# Designing a minibinder for BTB/POZ domain-containing adapter for CUL3-mediated RhoA degradation protein 2

Target sequence, from Clupeocephala (possibly a single domain): MSGDSCLPQHHTLSHSTSSAPLLACPKTKTCSYRGAVGLGNKYVRINVGGTLFYTTLQVLTRLDSMLKAMFSGKKEVFIDKDGWILIDRNGKHFGSILCFLRDGTVSLPKGRQAVQELLAEAKYYLAQGLVELCENSLQ

Starting binder: GEEEEEREEIAIALYQNFLEYAFKKFRRMLKRGDLAAAARLLRQLESVAESIRRPRIRRMFRRFIRRLRRLLRRAQQ

All structures and binding outcomes here are computational estimates, and none has been measured.

## Helix 1 and its neighbours

Problem: How does E6D+I10F, in the binder's first helix, compare with the starting design?

Solution: It ranks lower. Binder I10 lies against target F78, D80 and L86, whereas F10 trades D80 for C31 and I79. Position 6 loses its faint contacts, and binder N17 loses target M70. The larger ring may nudge the helix out of place, though neither mutation is tested alone.

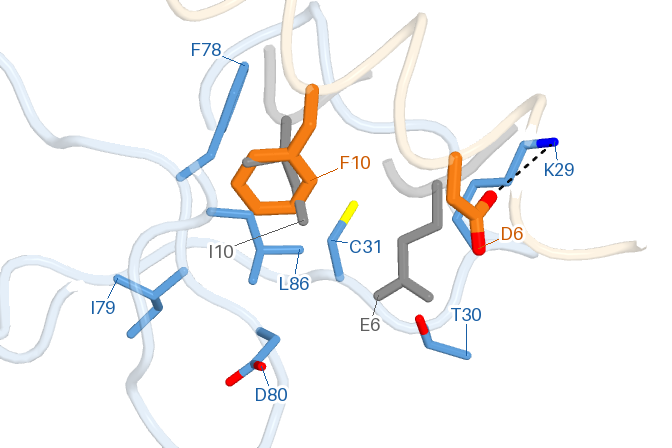
E6D+I10F near target C31, F78, I79, D80 and L86, with old side chains gray, new ones orange and target residues blue. Only one of the repeated predictions is pictured each time, with dashes for its possible hydrogen bonds; the text goes by what most predictions agree on, which may be fewer bonds.

Problem: What happens with Q44L, in helix 2?

Solution: The design ranks far lower. Q44 touches target L126, and leucine adds K123, Q128 and V131. However, the binder moves, and its Y15 loses both target M70 and a hydrogen bond to Y124. The local hydrophobic gain seems to come at the expense of helix 1.

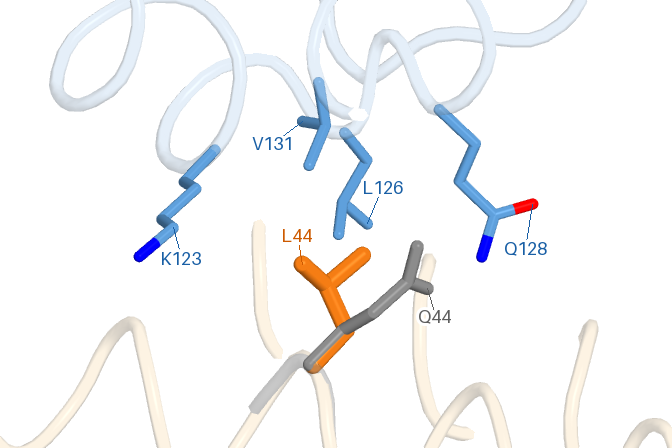
Q44L beside target K123, L126, Q128 and V131, with the old binder overlaid on the new pose.

Problem: How does E6S+E9R+N17Y+R54F fare, changing helix 1 and the loop after helix 2?

Solution: It ranks far lower. N17 hydrogen-bonds to the backbone of target M70, while Y17 bonds to the backbone of E76 and V77. F54 cannot keep the salt bridge to target D88, and S6 and R9 make no lasting contact. The binder repositions and again loses its Y15 contacts. No single cause can be picked out.

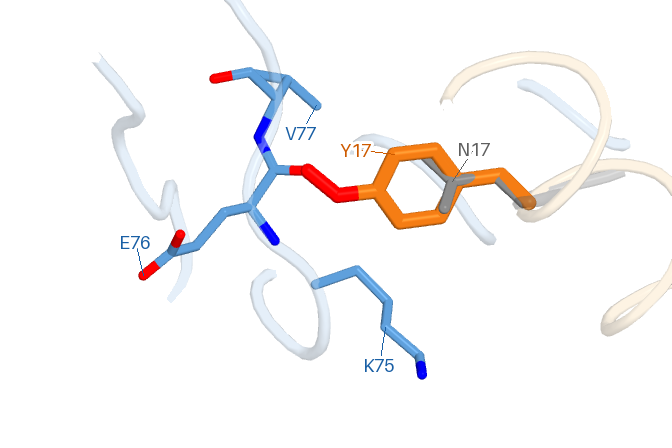
N17Y beside target K75, E76 and V77, with the old binder overlaid on the new pose.

Problem: What does Q16G do in helix 1?

Solution: The rank is about the same. Glutamine and glycine both just graze target K75, so this side chain probably contributes little. The starting design remains the running best.

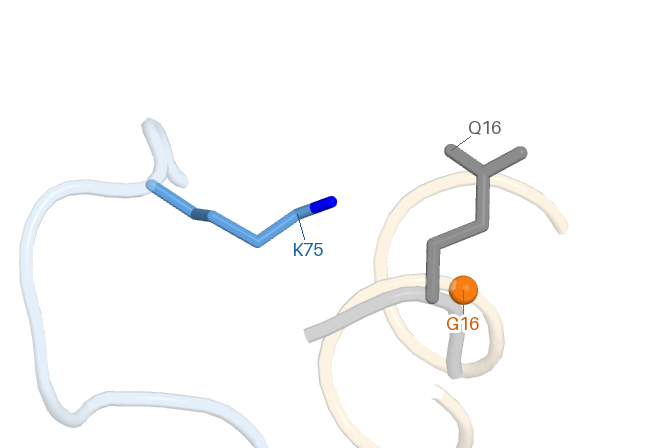
Q16G near target K75.

## Around target Y124 and D88

Problem: How does the binder respond to I52W, in the loop after helix 2?

Solution: It ranks far lower. I52 only brushes target Y124, and with tryptophan no reliable binding arrangement is predicted. The bulky ring may crowd the interface or disturb the binder's fold, but there are no dependable contacts to tell which.

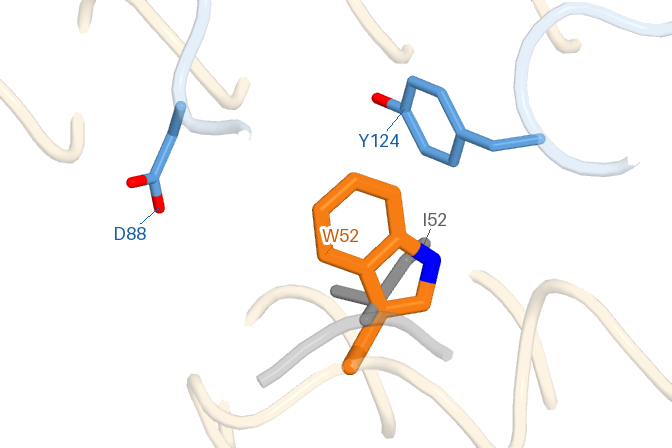
I52W near target D88 and Y124.

Problem: Where does V48A, in helix 2, place the design?

Solution: Far lower in rank. V48 nestles among target M66, Y124 and L126, while alanine keeps only a glancing contact with L126. Removing two methyl groups probably leaves this hydrophobic patch underfilled.

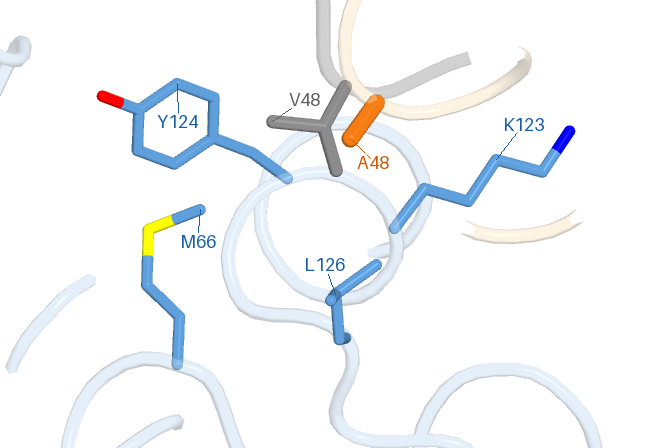
V48A among target M66, K123, Y124 and L126.

Problem: What comes of A11S, in helix 1?

Solution: The design ranks higher and becomes the running best. A11 has no persistent contact, while serine lightly touches target L86 and D88. A small hydroxyl may suit the neighbouring aspartate, although such faint contacts do not fully explain the gain.

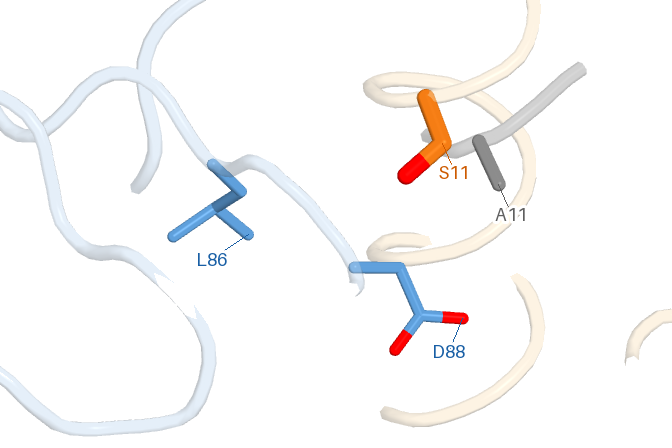
A11S beside target L86 and D88.

## The face toward target A69, M70 and K75

Problem: How does L14N+N17Q+V48I+S51R, spanning helices 1 and 2, compare with the running best?

Solution: It ranks far lower, and the binder sits differently. L14 rests against target M70, F71 and I85, but N14 makes only faint contacts. Q17 bonds to the backbone of target E76 instead of M70, and I48 keeps Y124 but loses M66 and L126. R51 brings a positive charge near target K123. Lost packing and repulsion could both contribute.

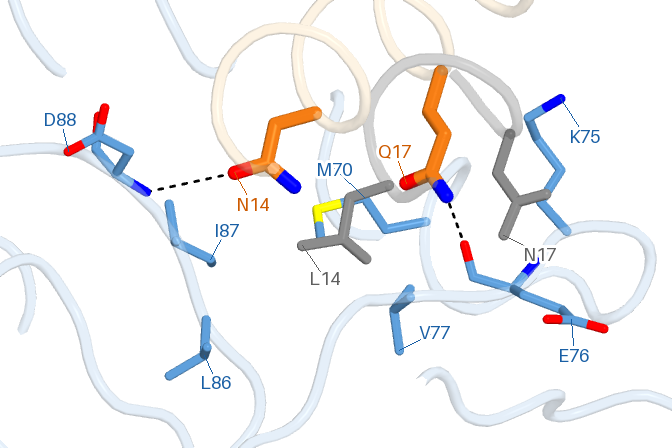
L14N+N17Q near target M70, E76, L86, I87 and D88.

Problem: What is the effect of Y21R, in helix 1?

Solution: The rank hardly changes, so Y21 stays. Arginine keeps tyrosine's contact with target A69 and adds S72, while the binder shifts and its K25 loses a salt bridge to target D64. Arginine's long carbon chain may partly stand in for the ring.

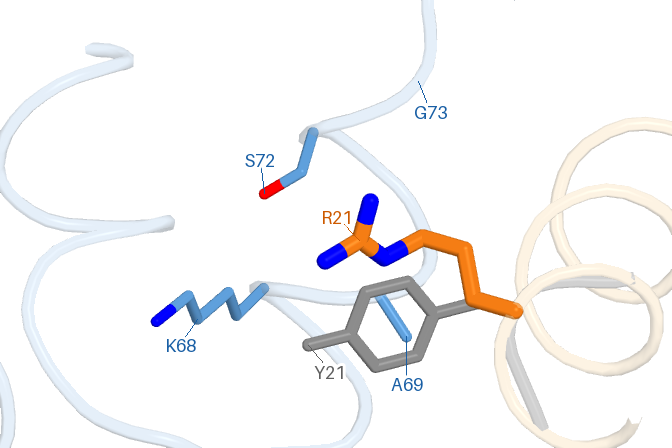
Y21R beside target A69 and S72, with the old binder overlaid on the new pose.

Problem: How does N17M+E20L, also in helix 1, fare?

Solution: It ranks far lower. M17 touches target M70 and K75, but its side chain cannot make asparagine's hydrogen bond. L20 gives up a faint contact with K75. As the binder moves, its S11 bonds to target D88 and its E9 pairs with K29, but R7, I10 and L14 lose target L86, D80 and I85, respectively. Those losses may outweigh the gains.

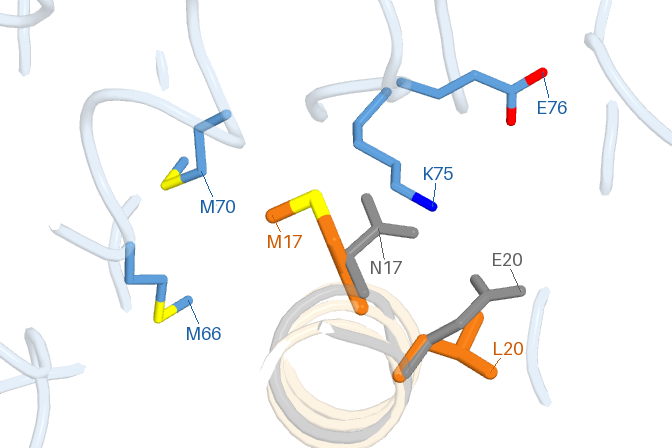
N17M+E20L near target M70 and K75, with the old binder overlaid on the new pose.

Problem: What about E6L+N17W, in the same helix?

Solution: This design ranks far lower. Position 6 has no stable contact before or after. W17 spreads over target M70, K75, E76 and V77, bonding to the E76 backbone instead of M70. Binder S11 and L14 gain contacts around target D88, but the L86, D80 and I85 contacts disappear again. The large ring may displace the helix.

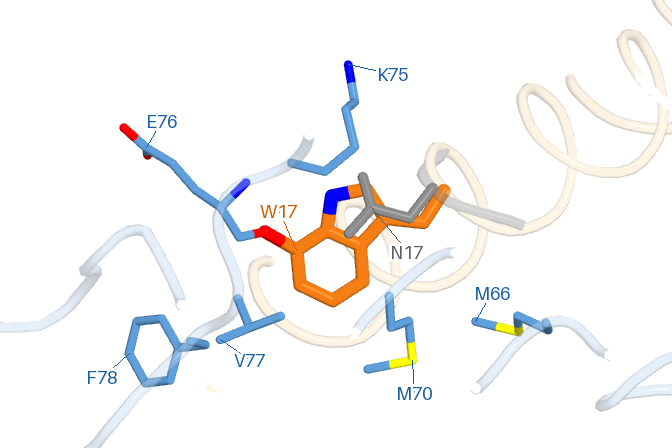
N17W beside target M70, K75, E76 and V77, with the old binder overlaid on the new pose.

## The middle of helix 1

Problem: Where does E2D+Y15H, at the start and middle of helix 1, rank?

Solution: It ranks higher, and both mutations join A11S in the running best. H15 preserves tyrosine's contact with target M70 and its hydrogen bond to Y124. Binder N17 gains a bond to the target's E76 backbone, and binder E20 settles against K75. Position 2 stays out of contact, so the smaller ring at 15 is the likelier cause, though it is not isolated.

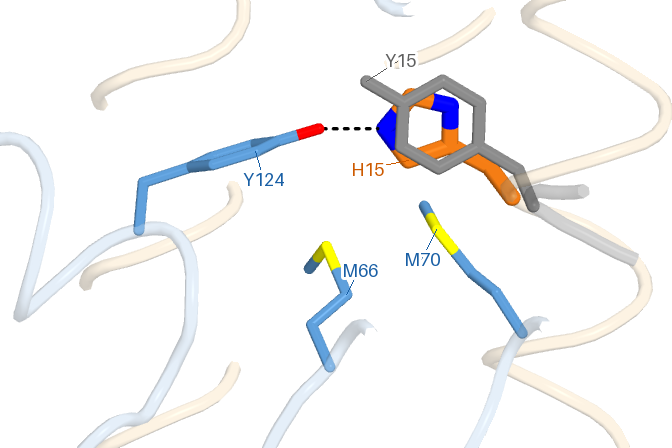
Y15H beside target M66, M70 and Y124.

Problem: What follows from L14Q+Y21F+R54F+F64Y, spread over helix 1, the loop and helix 3?

Solution: A far lower rank. Q14 exchanges leucine's contacts with target M70 and I85 for I87 and hydrogen bonds to Y124 and the D88 backbone. F21 extends from target A69 to S65, M66 and L126, F54 drops the D88 salt bridge, and Y64 stays clear of the target. In the altered pose, binder F18 loses target A69 and binder V48 loses L126. These mixed changes do not identify a cause.

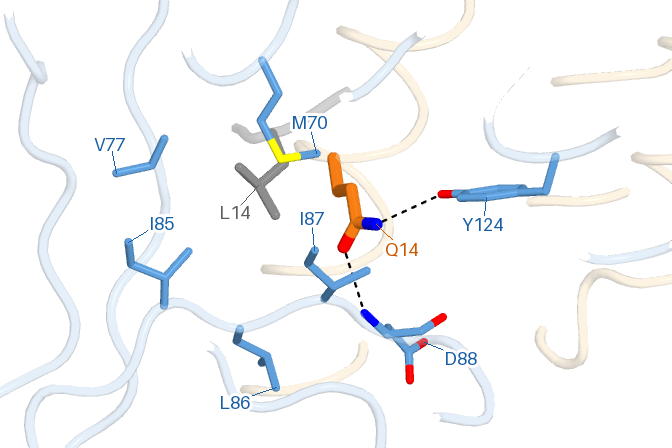
L14Q among target M70, I85, I87, D88 and Y124.

Problem: How does L14N+N17I+F18L+S51E, in helices 1 and 2, compare?

Solution: It ranks higher, and the whole set enters the running best. N14 leaves target M70 and I85 to hydrogen-bond with the backbone of L86 and D88. I17 gives up the E76 bond and covers target A69, M70 and K75. L18 keeps target M66 and trades A69 and L126 for Y124. E51 loses a backbone bond to target R89 and only skims A120.

The binder reseats, with S11 bonding to target D88 and H15 leaning on Y124 instead of bonding to it. L14N also appeared in a far lower-ranking design, so its value seems to depend on its companions. Perhaps I17 supplies the hydrophobic cover for target M70 that position 14 gives up.

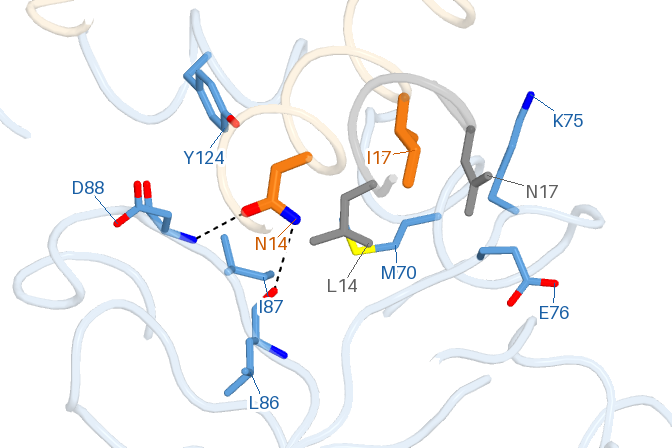
L14N+N17I near target M70, K75, L86 and D88.

## The rim and helix 2

Problem: What does K25Y, farther along helix 1, change?

Solution: The design ranks about level with the running best, which keeps K25. Lysine now only brushes target D64, while tyrosine lies against Q128. Neither contact appears to matter much.

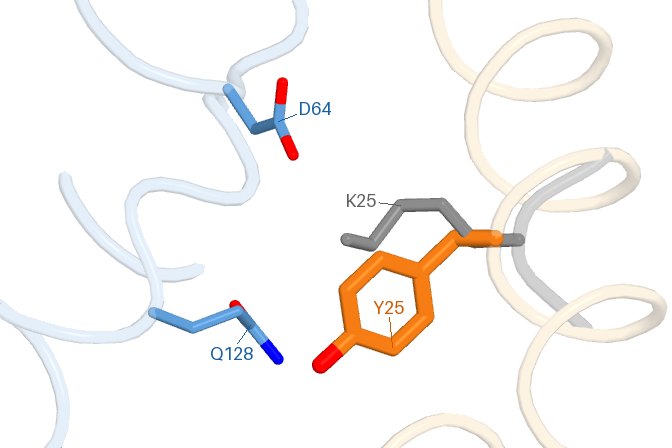
K25Y near target D64 and Q128.

Problem: How does R54A, in the loop after helix 2, affect the design?

Solution: Its rank is essentially unchanged, and R54 is retained. Alanine loses the salt bridge to target D88 and replaces it with nothing. The bridge seems dispensable here, perhaps because binder R7, S11 and N14 also engage D88.

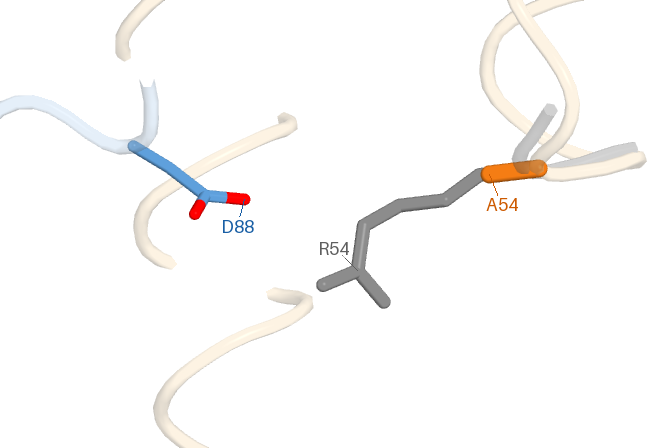
R54A near target D88.

Problem: Where does E6R+V48N, in helices 1 and 2, stand?

Solution: It ranks lower. E6 grazes target K27, and R6 puts a like charge beside it. V48 touches target K123 and Y124, whereas N48 bonds to the K123 backbone but loses Y124. Binder Q44 also loses its hydrogen bonds to target K123 and Q128. Repulsion and poorer hydrophobic packing are both plausible causes.

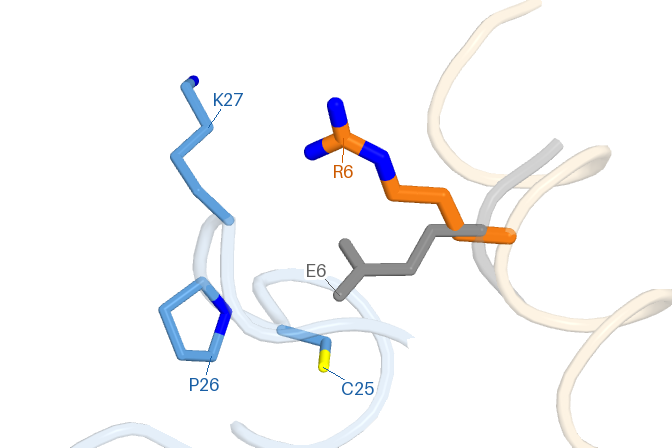
E6R near target C25, P26 and K27.

## What the target wants from a binder

The overall best design carries E2D+A11S+L14N+Y15H+N17I+F18L+S51E. It ranks far higher than the start, and its interface is predicted with confidence.

Final binder: GDEEEEREEISIANHQILLEYAFKKFRRMLKRGDLAAAARLLRQLESVAEEIRRPRIRRMFRRFIRRLRRLLRRAQQ

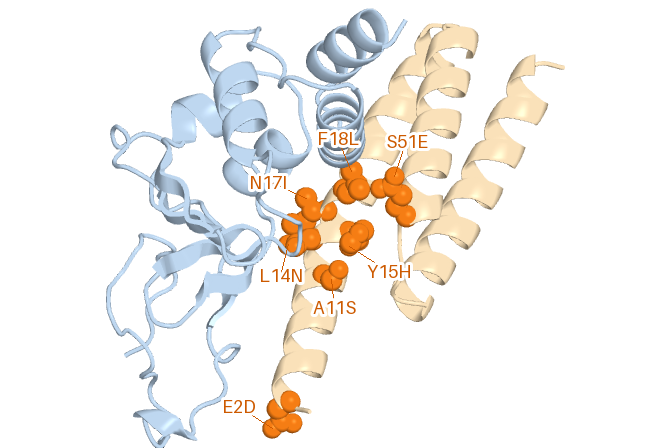
The final complex, with the target pale blue, the binder pale orange and side chains that differ from the start as orange spheres.

The predictions favor modest hydrophobic side chains along helix 1: binder I10 and A13 against target F78, I17 over A69, M70 and K75, and L18 against M66 and Y124. Binder H15 also rests on Y124, and Y21 covers target S65, M66, A69 and L126. On helix 2, they favor valine at 48 against target K123 and Y124, and a polar glutamine at 44 that bonds to Q128 and the K123 backbone.

Around target D88, the favored partners are polar: binder R7 for a salt bridge, S11 for a hydrogen bond and N14 to meet the backbone. N14 is supported only together with I17, L18 and E51. Binder E20 pairs with target K75, while positions 16, 21, 25 and 54 each tolerate the substitution tested alone there.

The predictions argue against alanine at 48, leucine at 44 and tryptophan at 52. Less certainly, since these came with other mutations, they disfavor large rings at 10 and 17 and positive charges facing target K27 or K123. Extra contacts at one position often accompany a lower rank when the rest of the binder loses its fit.